# Designing a Minibinder Against Aminoglycoside N(6')-acetyltransferase Type 1

Our target is aminoglycoside N(6')-acetyltransferase type 1 from bacteria, an enzyme that inactivates aminoglycoside antibiotics by acetylating them. The sequence used here may be one domain of it.

Target sequence: MLIRHATQSDLAEWLRLRSRLWPDCPMEDHQSEIQEQLNDPAHNAVFVVEQTIDQLGGFLEASLRPFVEDCHTSPVGYLEGWYVDVDLRQQGLGGELVKAAEQWASAQGCHEMASDCELDNNVSLKSHLALGYAETGRLIHFRKSLKA

The binder is a 93-residue minibinder.

Starting binder sequence: SEEIERARRELEEAVEELAEEARRRGGPLVALEIYVMAPREDFQALEELAREAAEKLQAKLGDRYEVRYYVYRQRRKGRFVSVIRLEVERLEQ

In silico complex, binder last:
Amino acid sequence: MLIRHATQSDLAEWLRLRSRLWPDCPMEDHQSEIQEQLNDPAHNAVFVVEQTIDQLGGFLEASLRPFVEDCHTSPVGYLEGWYVDVDLRQQGLGGELVKAAEQWASAQGCHEMASDCELDNNVSLKSHLALGYAETGRLIHFRKSLKA
Amino acid sequence: SEEIERARRELEEAVEELAEEARRRGGPLVALEIYVMAPREDFQALEELAREAAEKLQAKLGDRYEVRYYVYRQRRKGRFVSVIRLEVERLEQ
């Protein structure tokens, strides 16, 4: 299996994987966001796990952000999301995707890499820690409806 | 567009809030972010709005402060959005 940059020819499999990671995103938005990233390689890098020429096993989307809370440099490389098919997990493929993104961010001049996950996503938390990321903070959102 | 007009109104409010907060805190960097659910085609219009807001904020604060702005795309809550960030910092001289 090979880690490489995504291309236009990956669209169908990239969509399949993206839908597993973000099932609530409408297909039209998946498609437009894929095109946006392909059209802006200066600020985005997308990596895929190629199993065969027509089959992917995973993907990772990374970006450059001009700043990130609790980071000290600019720009910062950012892990926007990644996913590996269930039957391919436990083989270090997620770590290989993250390392490719980190190498890309370093080549863009970044000195820091950052990410986030939901508070209840313990798998992602453990994966980030195992890859050398340090937790910098947690956020709890509050909302109250005001009734007349 | 509707999202552009909403961003304009939020930026106008942000300029007033940042000016007040920057004067109150007296030194540390103060920043505010606005998230706009607009397509990438609107990016240039958003950059112009951000530049105008930064210019207004700079004029309100004068030469003792530095105002910076950024407009970029990022994923937030499962969607790509445009982010407008305004920063204010008091110059030490």

Everything that follows, structures and outcomes alike, was computed; nothing was measured at the bench.

## The site and the starting design

The site mixes charge and grease. A target helix offers the acids D29, E33 and E36, with Q37 beside them. Nearby lie W22, P66 and F67, and two basic residues, R18 and R65.

The starting binder met this surface mostly with its strands. On strand 2, Y70 and Y72 packed on target P66, R73 paired with target E36, and R75 paired with target E33 while sitting near target R18, a like charge. On strand 3, R79 paired with target D29, F80 lay against the target helix, and R85 packed on target F67. Each trial below changed the working design, meaning the best one so far.

## Trial 1: R79→D and E87→K

Both substitutions were on strand 3. Binder R79 packed on target D29 and formed a salt bridge with it; binder E87 had no steady contact with the target.

After these substitutions, the binder was predicted to show a loss in affinity relative to the working design, which stayed as it was. The model could not place the altered interface with confidence, so any new contacts are unknown. A likely reason is charge: D79 would set an acid against an acid. E87→K changed too, so the blame is not fully isolated.

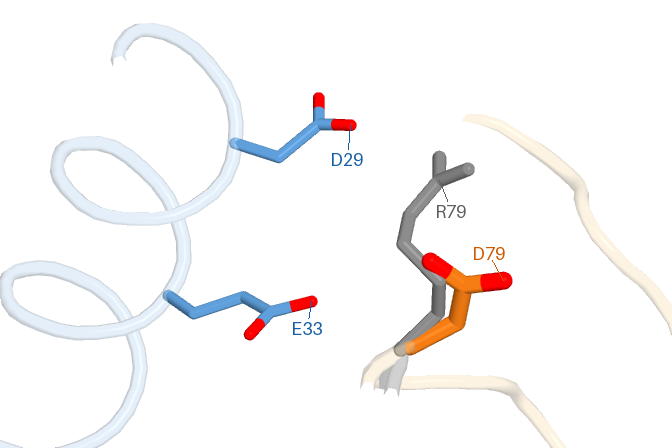
Close-up of R79→D laid onto the earlier design's pose, with the old side chain gray, the new one orange, and target residues D29 and E33 blue. Only one of the repeated predictions is pictured each time, with dashes for its possible hydrogen bonds; the text follows the consensus of the predictions, so the two can differ.

## Trial 2: R73→L and E87→T

Binder R73, on strand 2, packed on target E36 and made a salt bridge to it. E87 again had no steady partner.

R73→L and E87→T, applied to this binder, were predicted to yield a looser binder of the target, and the working design was kept. The pose was too uncertain to read new contacts from. Leucine carries no charge, so it could not have replaced the salt bridge to E36, which probably mattered here.

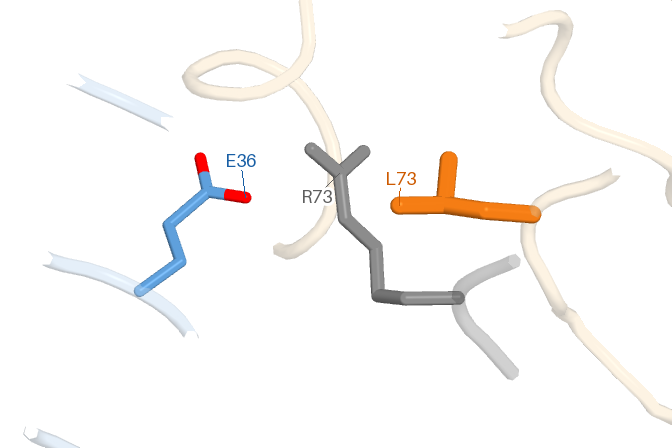
Close-up of R73→L, with target residue E36.

## Trial 3: R79→Q, F80→I and R85→D

All three positions were on strand 3. R79 held target D29; F80 packed on target E33, E36 and Q37, and its backbone hydrogen-bonded to E33; R85 packed on target F67.

Per the model, binding after this triple substitution moved downward relative to the working design, which was not replaced. No trustworthy arrangement emerged for the new residues. Glutamine is polar but uncharged, so the salt bridge to D29 could not persist, though three simultaneous changes leave the main cause open.

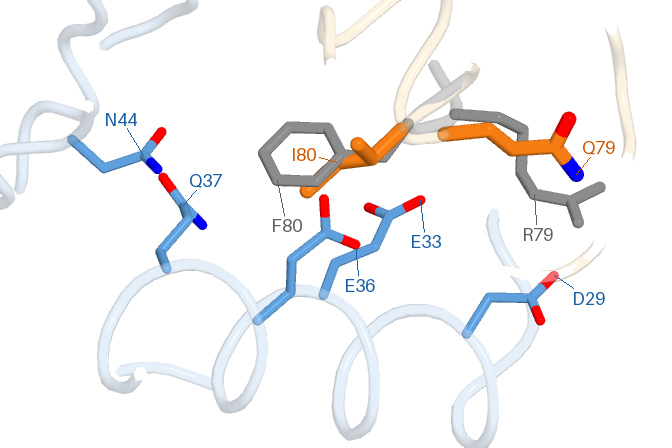
Close-up of F80→I and R79→Q laid onto the earlier design's pose, with target residues D29, E33, E36, Q37 and N44.

## Trial 4: Y72→D, F80→W and R85→K

Binder Y72, on strand 2, packed on target P66. F80 lay on the target helix, and R85 on F67. The substitutions put an acid at 72, a larger aromatic at 80, and a different basic residue at 85.

After them, the binder was expected to show a loss in affinity relative to the working design, which carried on unchanged. The new interface was not resolved reliably. Aspartate lacks the aromatic surface that tyrosine had offered P66, which may have contributed; the trial cannot say whether F80→W or R85→K did harm as well.

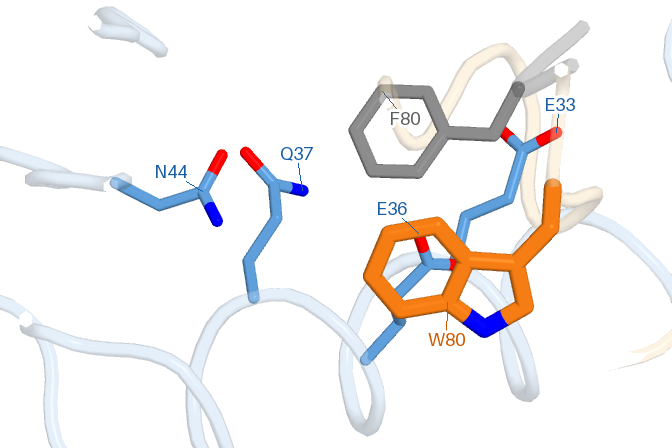
Close-up of F80→W laid onto the earlier design's pose, with target residues E33, E36, Q37 and N44.

## Trial 5: E33→V, R75→Y and R85→L

Binder E33, on strand 1, packed on target F67, as did R85. Binder R75 was busier: it packed on target W22 and E80, formed a salt bridge with target E33, and made a backbone hydrogen bond to target R65, all with R18's like charge close by.

E33→V, R75→Y and R85→L, applied together, were modelled as yielding a looser binder of the target. The working design remained. Contacts for the newcomers could not be assigned. Tyrosine might have eased the crowding with R18, but it is neutral and could not keep the salt bridge to target E33, a plausible part of the loss.

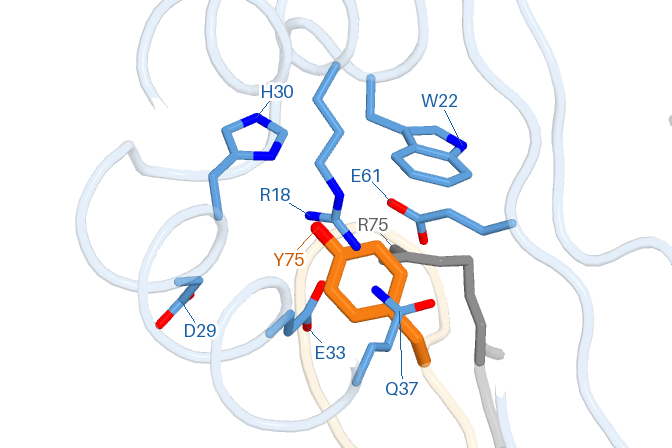
Close-up of R75→Y laid onto the earlier design's pose, with target residues R18, W22, D29, H30, E33, Q37 and E61.

## Trial 6: Y72→N and R75→Y

R75→Y came back with a different companion. Y72 still packed on target P66, and R75 still bridged to target E33.

Per the model, binding after this pair moved downward from the working design, which was retained. Again the pose was not dependable. The result fits the earlier inference about R75's charge, but asparagine also gave up tyrosine's aromatic ring, so the two effects remain tangled.

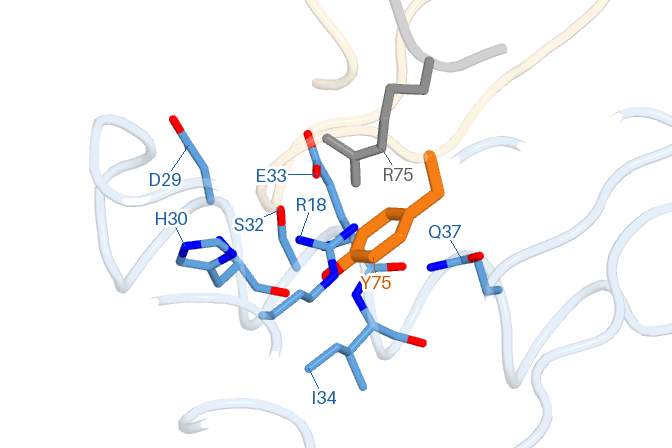
Close-up of R75→Y laid onto the earlier design's pose, with target residues R18, D29, H30, S32, E33, I34 and Q37.

## Trial 7: P28→E and G78→P

Both substitutions were in binder loops. P28 had no steady contact with the target, and G78 only grazed target C25.

After P28→E and G78→P, the binder was predicted to show a gain in affinity over the working design, and it became the new working design. E28 still touched nothing steadily, while P78 now packed on target D24. Two hydrogen bonds to target R65 disappeared, one from Q74 and one from R75's backbone. Proline offers more surface than glycine, which may have helped, but the trial does not separate it from P28→E.

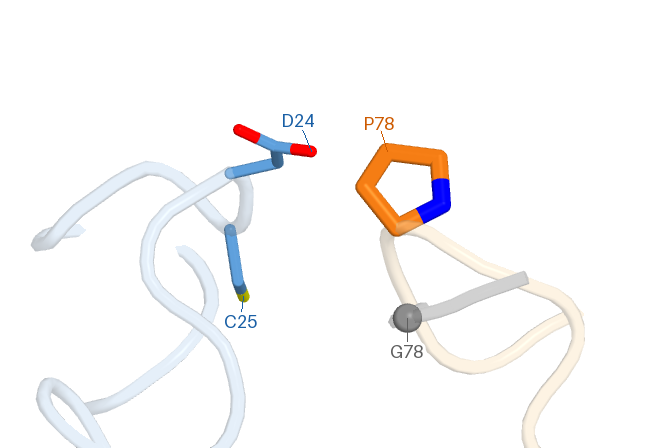
Close-up of G78→P, with target residues D24 and C25.

## Trial 8: R40→E and R75→Y

Binder R40, on helix 2, packed on target E36. R75 packed on target W22 and held its salt bridge with target E33.

R40→E and R75→Y, applied to this binder, were predicted to yield a much looser binder of the target, so the working design stood. The model settled on no clear interface. Both changes ran against an acidic surface: one placed a negative charge near E36, the other removed a positive charge from beside E33. Either could plausibly have hurt.

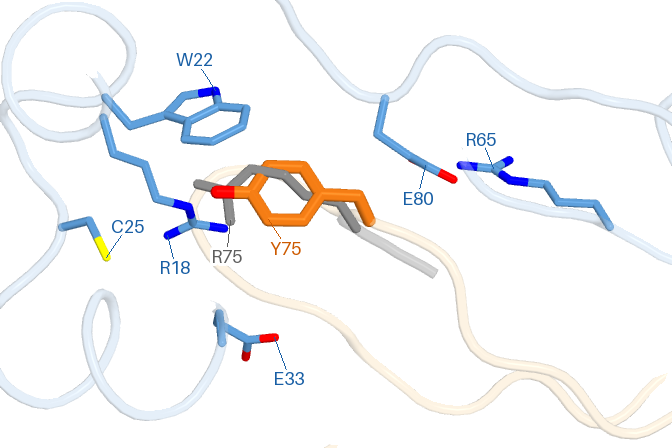
Close-up of R75→Y, with target residues R18, W22, C25, E33, R65 and E80.

## Trial 9: Q58→N, R73→L and P78→G

Q58, on helix 2, had no steady target contact. R73 bridged to target E36, and P78 packed on target D24.

Per the model, binding after these three substitutions moved sharply downward relative to the working design, which was kept. New contacts could not be read. Losing R73's charge is again a reasonable suspect, since leucine cannot pair with E36. The reversal at 78 came in the same package and cannot be judged from it.

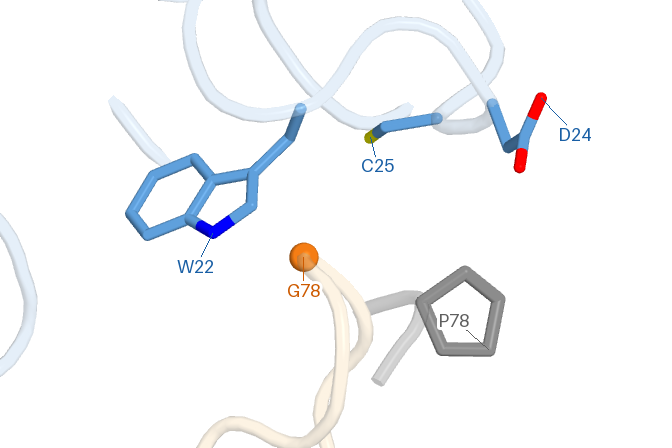
Close-up of P78→G, with target residues W22, D24 and C25.

## Trial 10: R73→N and R85→D

R73 still paired with target E36, and R85 still packed on target F67.

After R73→N and R85→D, the binder was expected to show a large loss in affinity relative to the working design, which did not change. The altered side chains had no reliable placement. Asparagine is polar but neutral, so polarity without charge probably did not suffice opposite E36, though R85→D may share the blame.

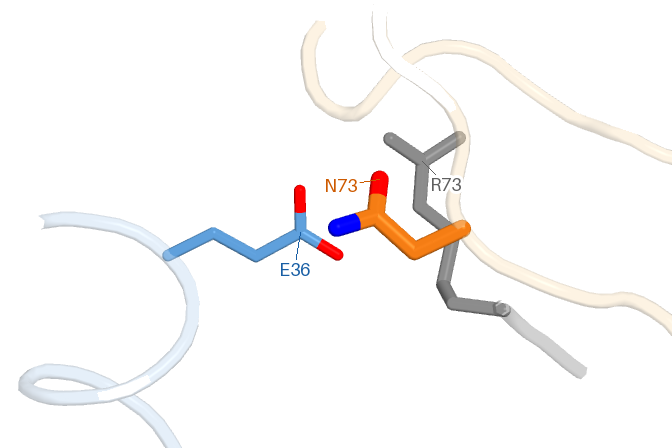
Close-up of R73→N laid onto the earlier design's pose, with target residue E36.

## Trial 11: R40→A, Q74→G and F80→M

R40 packed on target E36, and Q74 on target R65. F80 packed on target E33, E36 and Q37, with its backbone hydrogen-bonded to E33.

R40→A, Q74→G and F80→M, applied to this binder, were predicted to yield a tighter binder of the target, and this became the working design. A40 still packed on E36, and G74 merely brushed R65. M80 kept the backbone hydrogen bond and the packing on E33 and E36, but not on Q37. Elsewhere, Y70 reached target F67, P78 reached C25, and R79 added a salt bridge to target E33. That extra charge pairing may have helped; no single substitution can claim the gain.

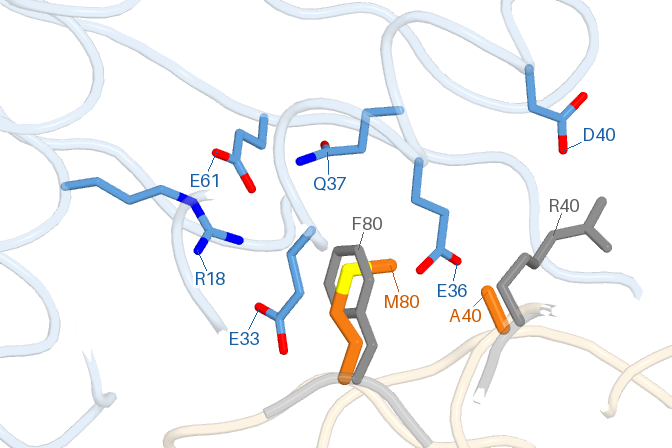
Close-up of F80→M and R40→A, with target residues R18, E33, E36, Q37, D40 and E61.

## Trial 12: E33→V, R73→K and R79→E

Binder E33 now barely met target F67. R73 paired with target E36, and R79 with both target D29 and E33.

Per the model, binding after this set moved far downward from the working design, which was retained. No firm pose came out. R79→E is the easiest to fault, since it would place an acid among acids. R73→K kept its positive charge, so this trial says little about whether lysine could serve there.

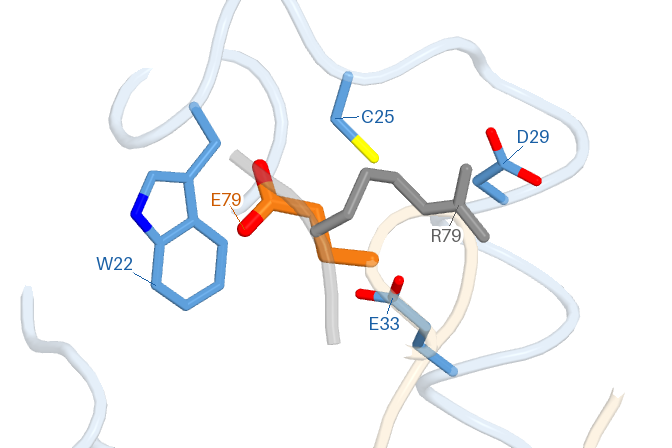
Close-up of R79→E laid onto the earlier design's pose, with target residues W22, C25, D29 and E33.

## Trial 13: Y72→L and E87→D

Y72 packed on target R65 and P66, while E87 only skimmed target F67.

After Y72→L and E87→D, the binder was predicted to show a large loss in affinity relative to the working design, which stayed in place. The new contacts were unresolved. Leucine is greasy but not aromatic, so hydrophobicity alone may not replace tyrosine here. E87→D kept the charge and changed a residue with little contact, but its share was not tested separately.

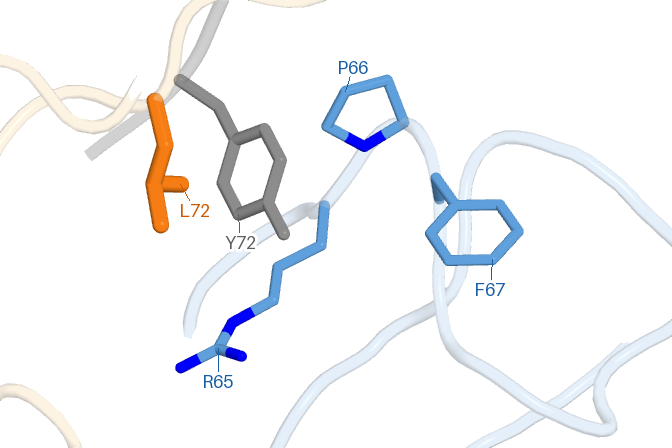
Close-up of Y72→L laid onto the earlier design's pose, with target residues R65, P66 and F67.

## Trial 14: R76→Q and E87→Q

R76, on strand 2, had no steady target contact, and E87 had only its faint touch on F67. Both substitutions removed a charge.

R76→Q and E87→Q, applied to this binder, were modelled as yielding a tighter binder of the target, and the result was carried forward. Neither new residue gained a firm contact. Instead, R75 moved its packing and salt bridge from target W22 and E33 to target E80, and K77 exchanged target E118 for D116. These shifts traded one partner for another, so the contacts do not explain the gain.

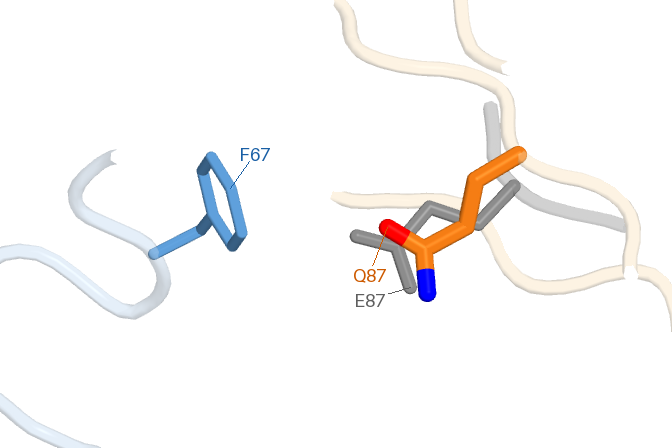
Close-up of E87→Q, with target residue F67.

## Trial 15: K77→H and R85→F

K77, in a loop, formed a salt bridge with target D116. R85 packed on target F67 and now also paired with target E69.

Per the model, binding after K77→H and R85→F moved steeply downward relative to the working design, which was kept. The pose was not trustworthy. Phenylalanine could in principle suit F67, but it cannot pair with E69, a likely cost. K77→H may have added to it.

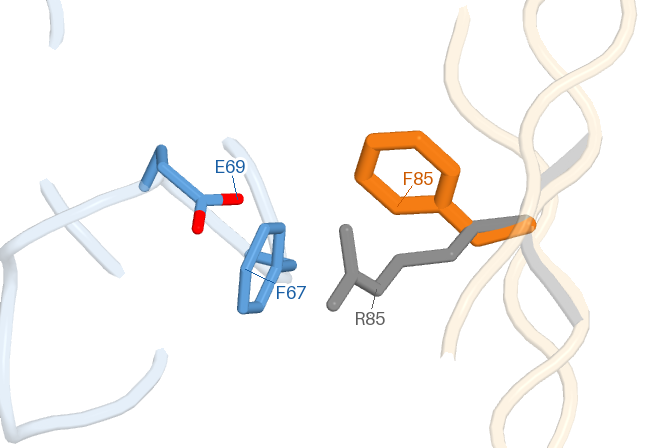
Close-up of R85→F laid onto the earlier design's pose, with target residues F67 and E69.

## Trial 16: M37→N and P78→G

M37, in a loop, had no steady target contact. P78 packed on target W22 and C25.

After M37→N and P78→G, the binder was predicted to show parity in affinity with the working design, which was not replaced. N37 stayed out of contact, and G78 only grazed W22 and target E33. R75 swung back to W22 and target E33, while K77 lost its bridge to D116. The regained contacts may have offset the lost ones, so proline's packing did not look indispensable.

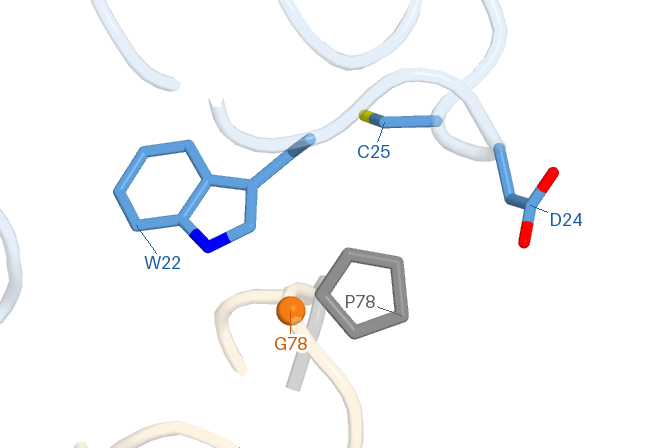
Close-up of P78→G, with target residues W22, D24 and C25.

## Trial 17: K77→Y and R79→I

K77 was bridged to target D116, and R79 to target D29 and E33.

K77→Y and R79→I, applied to this binder, were predicted to yield a far looser binder of the target, and the working design went on unchanged. The replacements could not be placed with confidence. Isoleucine is neutral and greasy, so it would have left two target acids without their partner, a probable contributor alongside whatever K77→Y did.

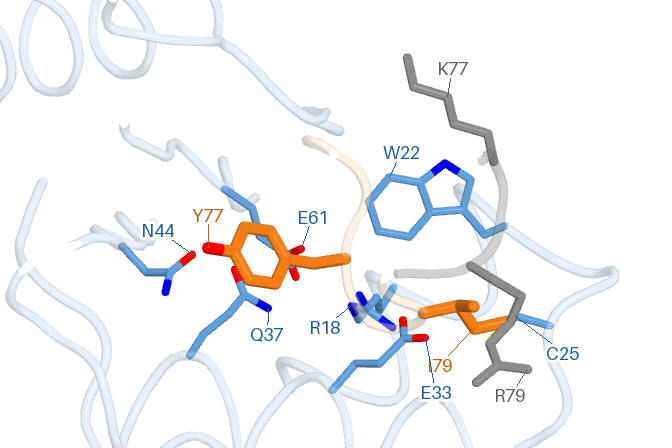
Close-up of K77→Y and R79→I laid onto the earlier design's pose, with target residues R18, W22, C25, E33, Q37, N44 and E61.

## Trial 18: V71→A and K77→G

V71, on strand 2, had no steady target contact. K77 still held its salt bridge with target D116.

Per the model, binding after V71→A and K77→G moved upward relative to the working design, and this version replaced it. A71 lightly touched target P66, and G77 lightly touched W22. R75 gave up salt bridges with target E61 and E80 and returned to W22 and target E33. Binder E33 also came near target E69, an unhelpful like charge. R75 had made a similar return in trial 16 without a predicted gain, so the contacts do not fully account for this one.

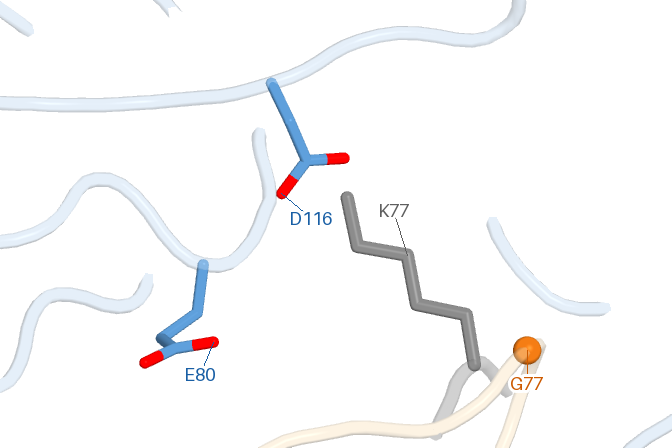
Close-up of K77→G, with target residues E80 and D116.

## The final design

The product of trial 18 was the best design overall, with predicted binding far better than the starting binder's.

Final binder sequence: SEEIERARRELEEAVEELAEEARRRGGELVALEIYVMAPAEDFQALEELAREAAEKLQAKLGDRYEVRYYAYRGRQGPRMVSVIRLQVERLEQ

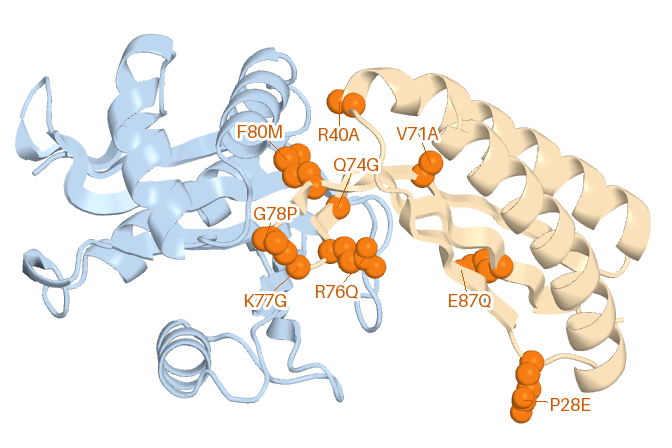
The whole final complex, with the target pale blue, the binder pale orange, and side chains that differ from the start shown as orange spheres.

## What this target wants from a binder

The predictions favor arginines facing the target's acids. In the final model, binder R73 paired with target E36, R75 with target E33, R79 with target D29 and E33, and R85 with target E69 while packing on F67. Every substitution tried at these four positions sat in a trial predicted to lose affinity. Acids and neutral residues there are best avoided, although companion changes always blurred the blame. Lysine at 73 or 85 was never tested alone, so its failure is less certain.

Positions 70 and 72 supplied aromatic packing on P66, with Y70 also reaching F67. Y72 was replaced by an acid, a polar residue and a greasy one, always in losing company, so tyrosine is the favored choice. Y70 was never varied.

Position 80 seemed to want a hydrophobic side chain against the target helix. Methionine arrived with a predicted gain, isoleucine and tryptophan with losses, none of them alone. At position 40, small alanine accompanied a gain and glutamate a large loss, which argues against placing an acid near target E36.

The loop deserves a lighter hand. P78 packed on W22, D24 and C25, yet returning to glycine alongside M37→N cost nothing in the predictions. At 77, glycine came with a gain despite losing a salt bridge, whereas histidine and tyrosine came with losses. Not every charged contact, it seems, is worth keeping.

For a next round, the predictions favor holding the four arginines and two tyrosines fixed and exploring the edges. Binder E33, now close to target E69, looks like an obvious place to relieve repulsion, but valine there appeared only in losing combinations. It would be worth testing by itself.